# Fitting a minibinder to KdsD

A phenylalanine near the target's N terminus offers its ring to both contacting helices of a 65-residue minibinder. The target is arabinose 5-phosphate isomerase KdsD from Pirellulaceae. Every structure and binding effect here is computed, not measured.

Target sequence: MDFQLHLETDTVEQASPSPAVCAAPEESIRNVLRLLREAQTGAAMVCRDEKLLGLCTERDLVRYLASEGNLGASVSTIMVRDPVALQPQDSLATAITLMAGRGFRQLPVVDAAGRILGVLNATGILHYLVQHFPKVVYTLPPAPHHKTSEREGA

Starting binder: MESFLSKEELRLLVRFFARLLAEIKGEEEAERMAEEFMENYGDDEEGQEEFEMQLLQFLAEFIQQ

Folding the sequences together gives this model.
Amino acid sequence: MDFQLHLETDTVEQASPSPAVCAAPEESIRNVLRLLREAQTGAAMVCRDEKLLGLCTERDLVRYLASEGNLGASVSTIMVRDPVALQPQDSLATAITLMAGRGFRQLPVVDAAGRILGVLNATGILHYLVQHFPKVVYTLPPAPHHKTSEREGA
Amino acid sequence: MESFLSKEELRLLVRFFARLLAEIKGEEEAERMAEEFMENYGDDEEGQEEFEMQLLQFLAEFIQQ
Repeated sequence: MDFQLHLETDTVEQASPSPAVCAAPEESIRNVLRLLREAQTGAAMVCRDEKLLGLCTERDLVRYLASEGNLGASVSTIMVRDPVALQPQDSLATAITLMAGRGFRQLPVVDAAGRILGVLNATGILHYLVQHFPKVVYTLPPAPHHKTSEREGA
Repeated sequence: MESFLSKEELRLLVRFFARLLAEIKGEEEAERMAEEFMENYGDDEEGQEEFEMQLLQFLAEFIQQ
């Protein structure tokens, strides 16, 4: 079937990953919160010398605040270390399976050397699917018999 | 808010997923799940993100067919 074949062959790069928000591991949690708010994004990549070391999501930060955590602490104290990451040439099927199976809402995208290229999130995948799948899905309403007056001349 | 699905995009995706599900679990189950997806779409960012993850979980199950 064409749809499943597209999921197996279309790539992470084709789904247009978002620009990454990066922070050094020594960055304060307070500063990471500010960076995420300013960039209007849900996850920060923790990097050193362009290499991905960790991931910190807005949900992680909210959970930390709810536990009355110290905002002056380094982001490295709460980051997810050595996060699962994608490469640009990975299939969308791989990305979907990892996100769903592990409960990840965002995945970093890295090159072969582990340098950060971007972030793929669930919304981005779903936007890609809307743009690329059969027109019959997009044009037929589920319940076409809405009215007794199909001619609006009444 | 480019990162969130519009209501119309959501509606199209739910119909598309319902057709895929009907091939696997039958039309009655597909209709029930489609109605649940539309009823559970959240009014805030967290609810919308949770709903999007449910769609990805369905896609992951479909891929494994």

That phenylalanine is target F3. Binder helix 1 also lies against target L126, H127 and V130, while helix 3 covers target I96, M99, R105 and T123. Each step applies its swaps to the baseline, the best design so far.

## E9Y/L12S/E46F

Binder E9 hydrogen-bonds to target H127 and touches V130, L12 meets target Y138, and E46 has no steady partner. What happens to binding in this variant? It likely stays put, the prediction says, so the baseline stands.

The binder shifts, setting Y9 against target T123 and H127, while S12 grazes target V130. New contacts elsewhere may offset the lost hydrogen bond.

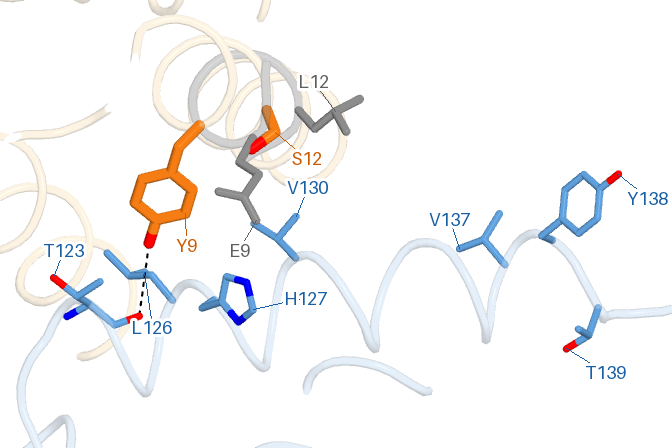
E9Y and L12S (old side chains gray, new orange) with target T123, H127, V130 and Y138 (blue). Dashes in these pictures mark polar contacts in a single prediction; the text goes by what most predictions agree on, which may be fewer bonds.

## E9M/L56V/F62M

Binder E9 bonds to target H127, L56 nestles against target I96, M99 and A122, and F62 meets target F3 and Q4. Is binding tightened or loosened? Loosened, by the look of the prediction.

M9 only rests on target H127, and M62 still reaches target F3. The shorter V56 gains target A100 but loses I96 and M99, plausibly leaving that hydrophobic patch underfilled.

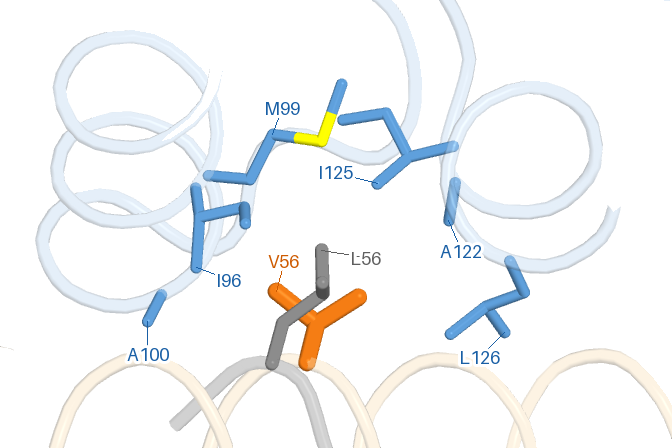
L56V with target I96, M99, A100 and A122.

## L12I/R15V/F16Y

Binder L12 touches target Y138, R15 bonds to the target backbone at L140 and P141, and F16 meets target F3 and V137. Any binding benefit? No benefit and no harm is predicted.

V15 loses touch, but I12 reaches target V130 and F133, and Y16 meets target F3, L5 and F133. Gains and losses may cancel, and the swaps are dropped.

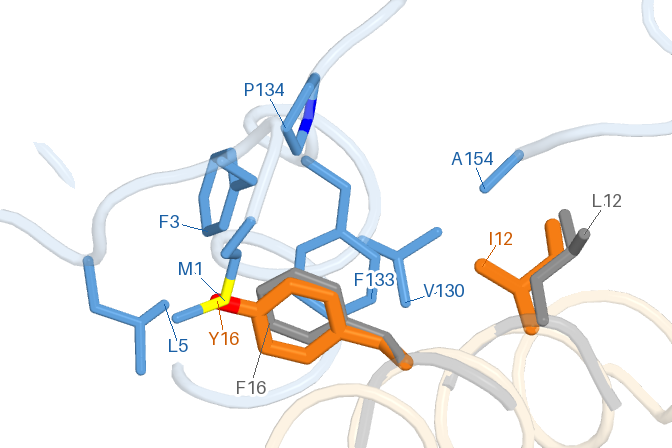
F16Y and L12I with target F3, L5, V130 and F133.

## E2Y/E9L/Q57D

Binder E2 has no steady partner, E9 bonds to target H127, and Q57 grazes target A100. What happens to binding? It is predicted to go down.

Y2 and D57 add no contacts. L9 touches target H127 without bonding, and binder L5 leaves target L126 and H127. Similar losses are tolerated in the E9Y step, so they explain this only partly.

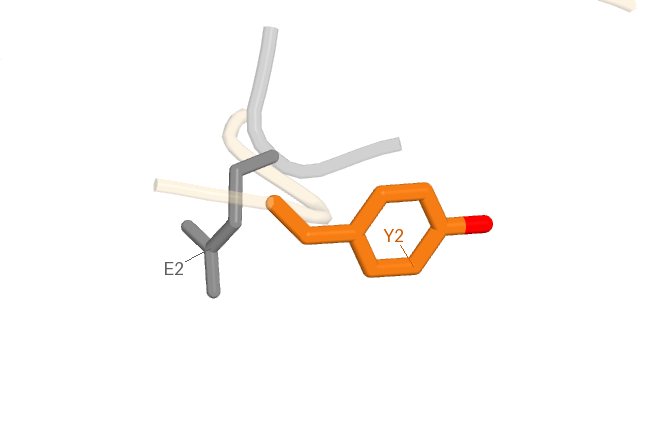
E2Y, with no target residue near enough to draw.

## L5N/E52M/I63R

Binder L5 lies on target L126 and H127, E52 hydrogen-bonds to target T123, and I63 sits against target L7, A93 and I96. Do these swaps tighten or loosen binding? They loosen it greatly in the prediction.

No reliable bound arrangement emerges. Polar groups replacing hydrophobic contacts could be responsible, as could the loss of E52's carboxylate.

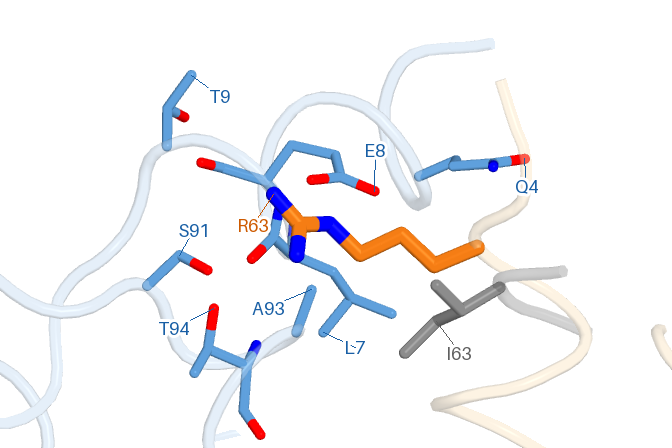
I63R laid onto the earlier pose, with target Q4, L7 and A93.

## E23F/L56E/Q57S

Binder E23 has no lasting contact, L56 covers target I96, M99 and A122, and Q57 brushes target A100. Any benefit here? None: the set is a large predicted liability.

The binder cannot be placed with confidence. L56E is a likely cause, since burying a charge against nonpolar side chains is costly.

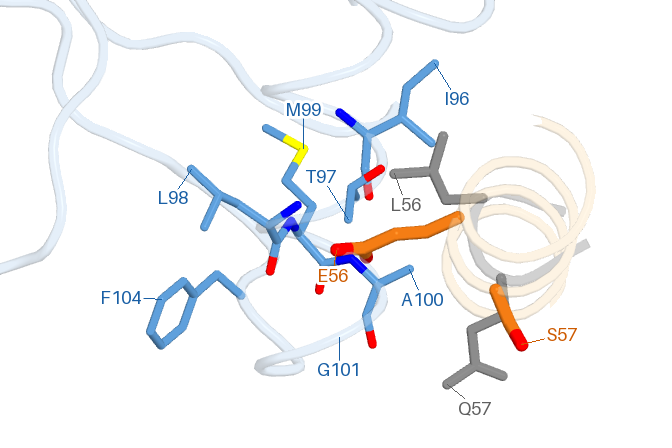
L56E and Q57S laid onto the earlier pose, with target I96, M99 and A100.

## F16V/L56F/I63Y

Binder F16 touches target F3 and V137, while L56 and I63 share target I96. What becomes of binding? It is expected to fall sharply.

The complex has no convincing geometry. The new rings may crowd the surface around target I96, while valine offers less reach at binder position 16.

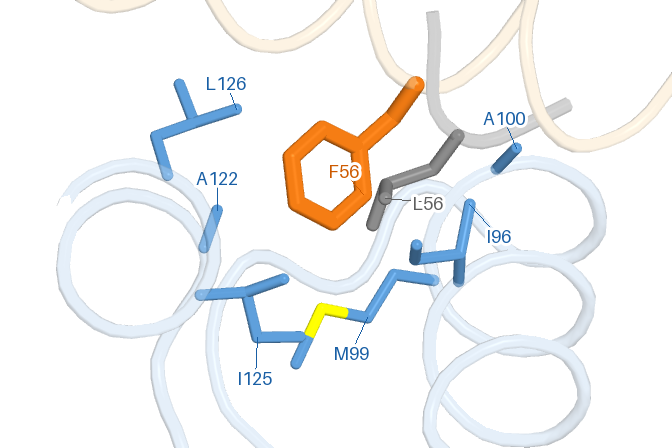
L56F with target I96, M99 and A122.

## E9D/E49D/L55W

Binder E9 bonds to target H127, E49 rests on target R105, and L55 touches target L126. Is binding tighter or looser? Much looser, as modelled.

The placement is too uncertain to read contacts from. The shorter aspartates may fall short of their partners, and tryptophan may be too bulky.

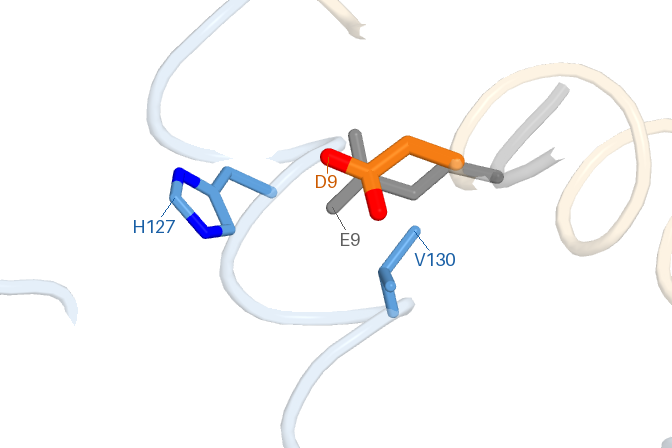
E9D with target H127 and V130.

## F16L/L56Q/Q57F

Binder F16 meets target F3 and V137, L56 fills the patch at target I96, and Q57 skims target A100. Where does binding go? Far down, in the prediction.

No dependable pose appears. Glutamine is uncharged, but its amide probably still suits the hydrophobic patch poorly. Losing the F16 ring may add to the cost.

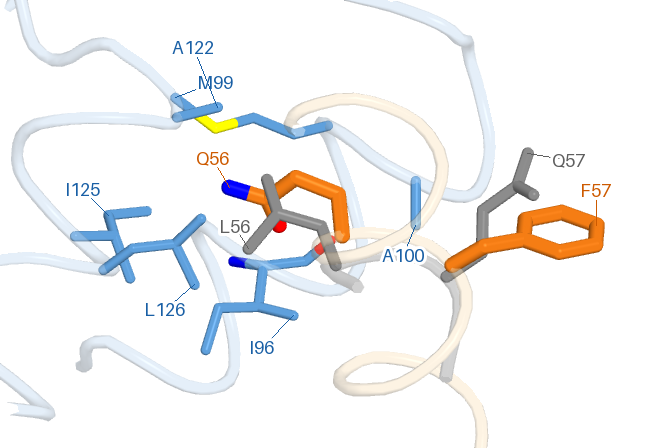
L56Q and Q57F laid onto the earlier pose, with target I96, M99 and A100.

## E2A/E52L/L56E

Binder E2 is unengaged, E52 bonds to target T123, and L56 contacts target I96, M99 and A122. Any gain in binding? None, and the predicted loss is large.

The binder finds no clear seat. Exchanging its glutamate and leucine preserves helix 3's composition, but likely mismatches both local surfaces.

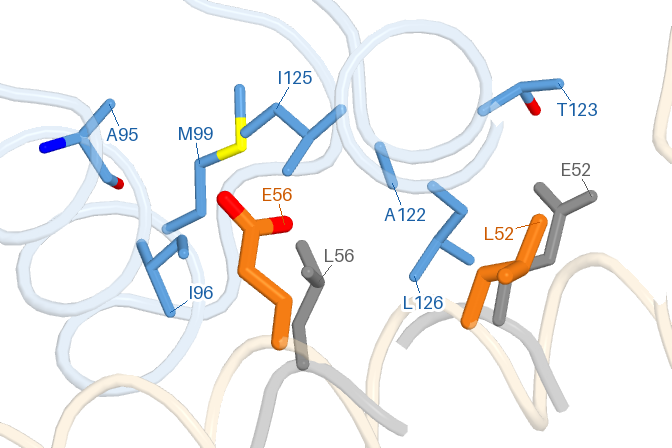
L56E and E52L laid onto the earlier pose, with target I96, M99 and T123.

## L10I/F16Y/Q57R

Binder L10 has no steady partner, F16 touches target F3 and V137, and Q57 grazes target A100. Is binding tightened or loosened? Tightened, by the look of the prediction, and this becomes the baseline.

Y16 adds target L5 and F133, R57 settles onto target A100, and I10 stays unengaged. The added packing seems to outweigh contacts lost by binder F62 and I63. F16Y also appears in an earlier neutral step, so it cannot take sole credit.

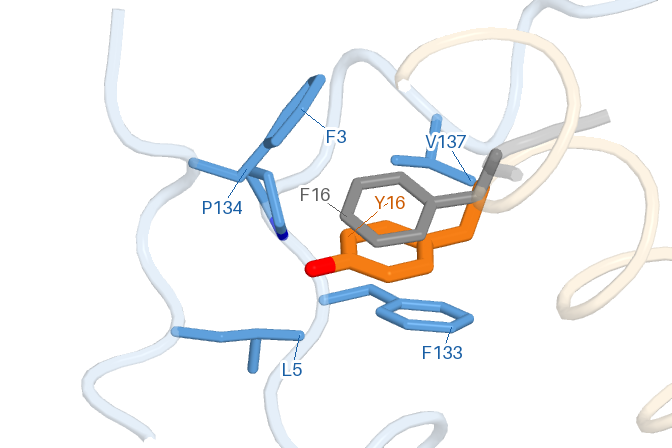
F16Y with target F3, L5, F133 and V137.

## M1E/E52Y/M53Q

Binder M1 brushes target S18, E52 bonds to target T123, and M53 leans on target R105. Any binding benefit? None: these swaps are a heavy computed liability.

E1 has no partner and Q53 keeps target R105. Y52 touches target L126 but loses T123, which may account for much of the drop.

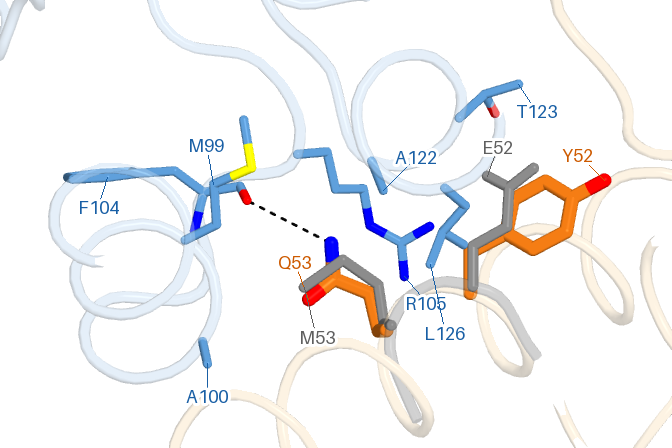
M53Q and E52Y with target R105, T123 and L126.

## M1N/E9T/R19Y

Binder M1 grazes target S18, E9 bonds to target H127, and R19 lies on target F3. What happens to binding? It is expected to stay put, and the baseline is unchanged.

N1 is unengaged, T9 keeps only target V130, and Y19 turns to target L140 and P141. The bond to target H127 again looks dispensable when other contacts form.

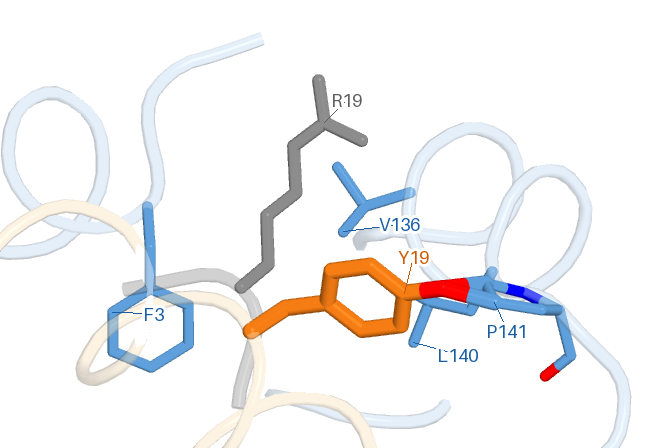
R19Y with target F3, V136, L140 and P141.

## R15I/E52H/L59I

Binder R15 now bonds to the backbone of target Y138, E52 bonds to target T123, and L59 touches target I96. Does the hold tighten or loosen? It loosens greatly, as computed.

I15 trades the backbone bond for contact with target V137, yet H52 keeps its hydrogen bond and I59 its partner. The contacts hardly explain so large a loss, though removing the charges may matter.

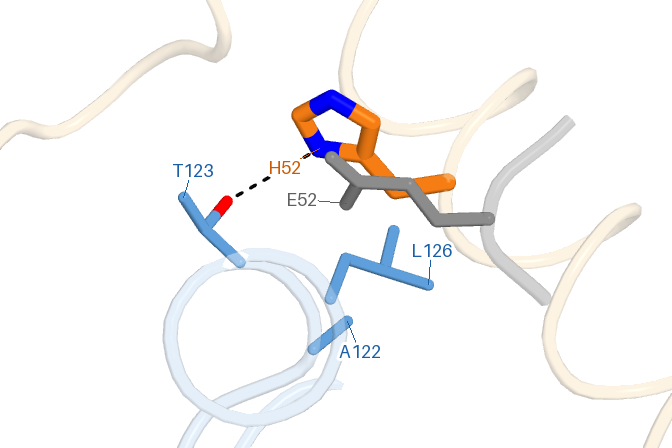
E52H with target A122, T123 and L126.

## M1S/E2P/F4R

Binder M1 skims target S18, E2 has no steady contact, and F4 brushes target T123. Any benefit from these swaps? Yes, a predicted benefit, and all three join the baseline.

S1 is unengaged, and P2 and R4 only graze target T123, so the contacts do not explain the gain. Proline might stiffen the binder's opening loop.

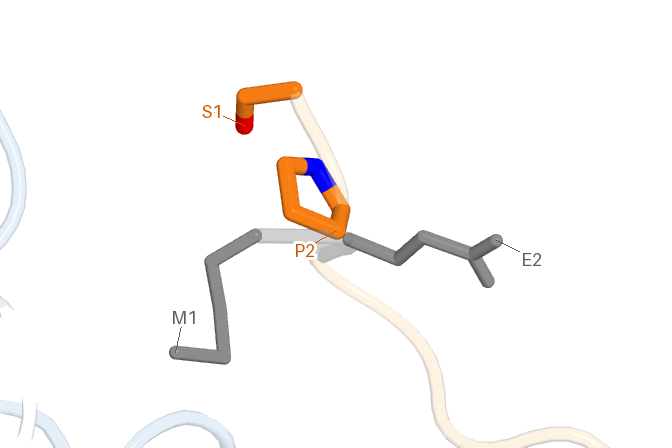
M1S and E2P, with the old binder laid onto the new pose and no target residue near enough to draw.

## L13T/L56Q/L59M

Binder L13 meets target L126, V130 and F133, while L56 and L59 share target I96. What happens to binding in this variant? It drops steeply in the prediction.

No trustworthy complex forms. Making positions 13 and 56 polar probably weakens the hydrophobic faces of both binder helices.

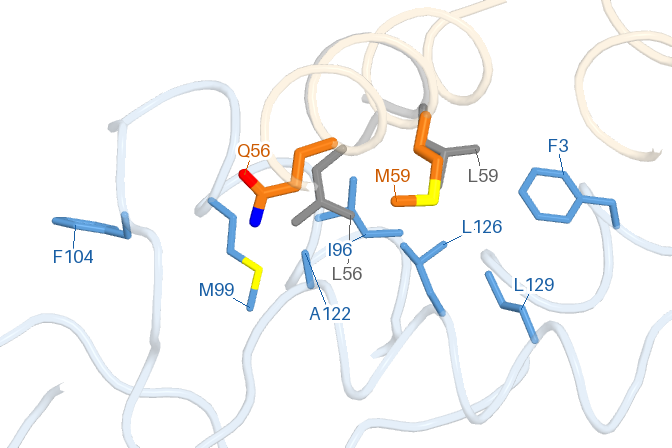
L56Q and L59M with target I96, M99, A122 and L126.

## E9L/E49F/L55F

Binder E9 bonds to target H127, E49 now forms a salt bridge with target R105, and L55 touches target L126. Is binding tightened or loosened? Loosened, according to the prediction.

L9 loses the hydrogen bond, and F55 keeps target L126. F49 lies against target R59 and R105 but cannot pair with their charges. A new bridge from binder E52 to target R105 apparently does not compensate.

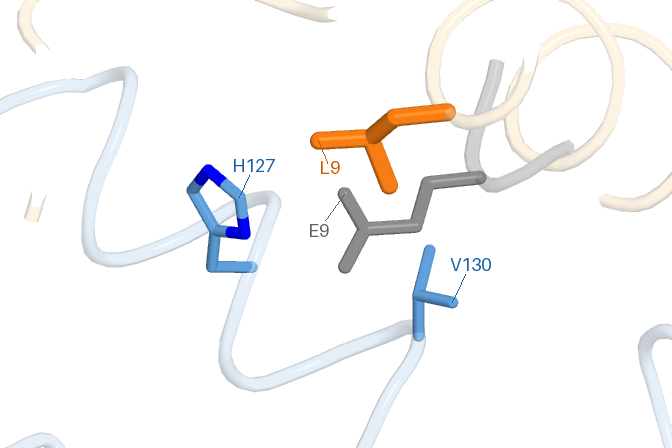
E9L with target H127 and V130.

## S3D/A18T/Y41L

Binder S3 grazes target T123, while A18 and Y41 have no steady partners. Any binding benefit? Yes, one is predicted, and this becomes the baseline.

T18 reaches target A143 and P144, D3 brushes target Q40, T41, N121 and T123, and L41 stays unengaged. Binder R15 gains a bond to the backbone of target L140, and E49 a salt bridge with target R59, though binder E50 loses its bridge to target R105. The wider footprint may explain the gain.

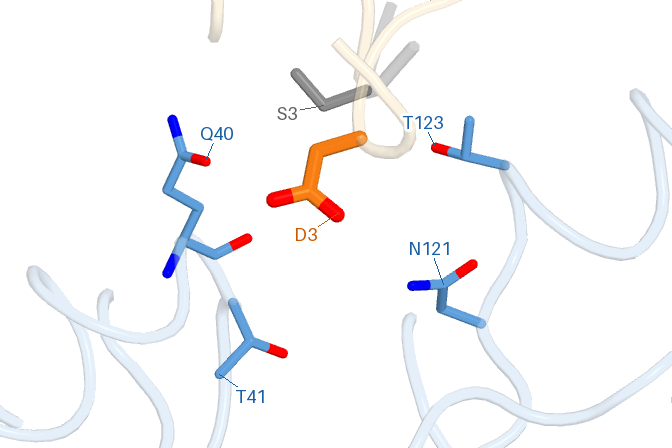
S3D with target Q40, T41, N121 and T123.

## L20Q/E23P/L55R

Binder L20 now has no steady contact, E23 rests on target F3, and L55 meets target L126. What happens to binding? It is predicted to fall a long way.

Q20 grazes target F3, P23 loses it, and R55 still touches target L126. Proline may disturb helix 1, and arginine brings charge to a nonpolar contact.

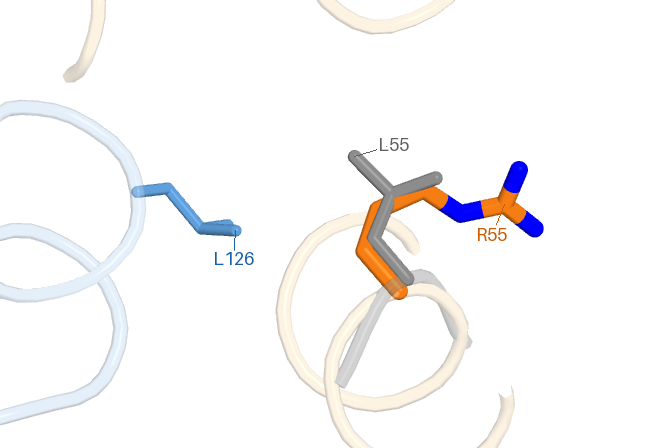
L55R with target L126.

## The resulting design

The best design carries L10I/F16Y/Q57R, M1S/E2P/F4R and S3D/A18T/Y41L. Its predicted binding is far better than the starting binder's, and its interface is modelled with confidence.

Final binder: SPDRLSKEEIRLLVRYFTRLLAEIKGEEEAERMAEEFMENLGDDEEGQEEFEMQLLRFLAEFIQQ

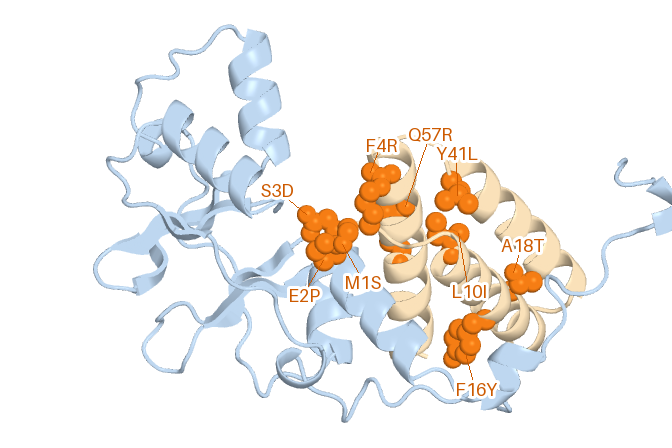
The whole final complex, with the target pale blue, the binder pale orange and side chains that differ from the start as orange spheres.

## What this target wants

Because swaps always come in groups, each preference is an inference. The predictions favor medium-sized aliphatic side chains on binder helix 3: L56 against target I96, M99 and A122, L55 on target L126, and L59 and I63 around target I96. Beside them they favor glutamates, with E52 bonding to target T123 and E49 pairing with target R59 and R105.

On binder helix 1 they favor leucines at 12 and 13 near target F133, and an aromatic ring at 16 against target F3. Binder R15 and T18 extend the interface along the target stretch from Y138 to P144, and binder L5 covers target L126 and H127. Binder E9 bonds to target H127 but can sometimes be replaced without predicted cost.

The predictions argue against shrinking, enlarging or adding polarity to binder L56, replacing E52, putting bulk or charge at 55 or 63, and removing the ring at 16. Every step containing one of those swaps lowers predicted binding.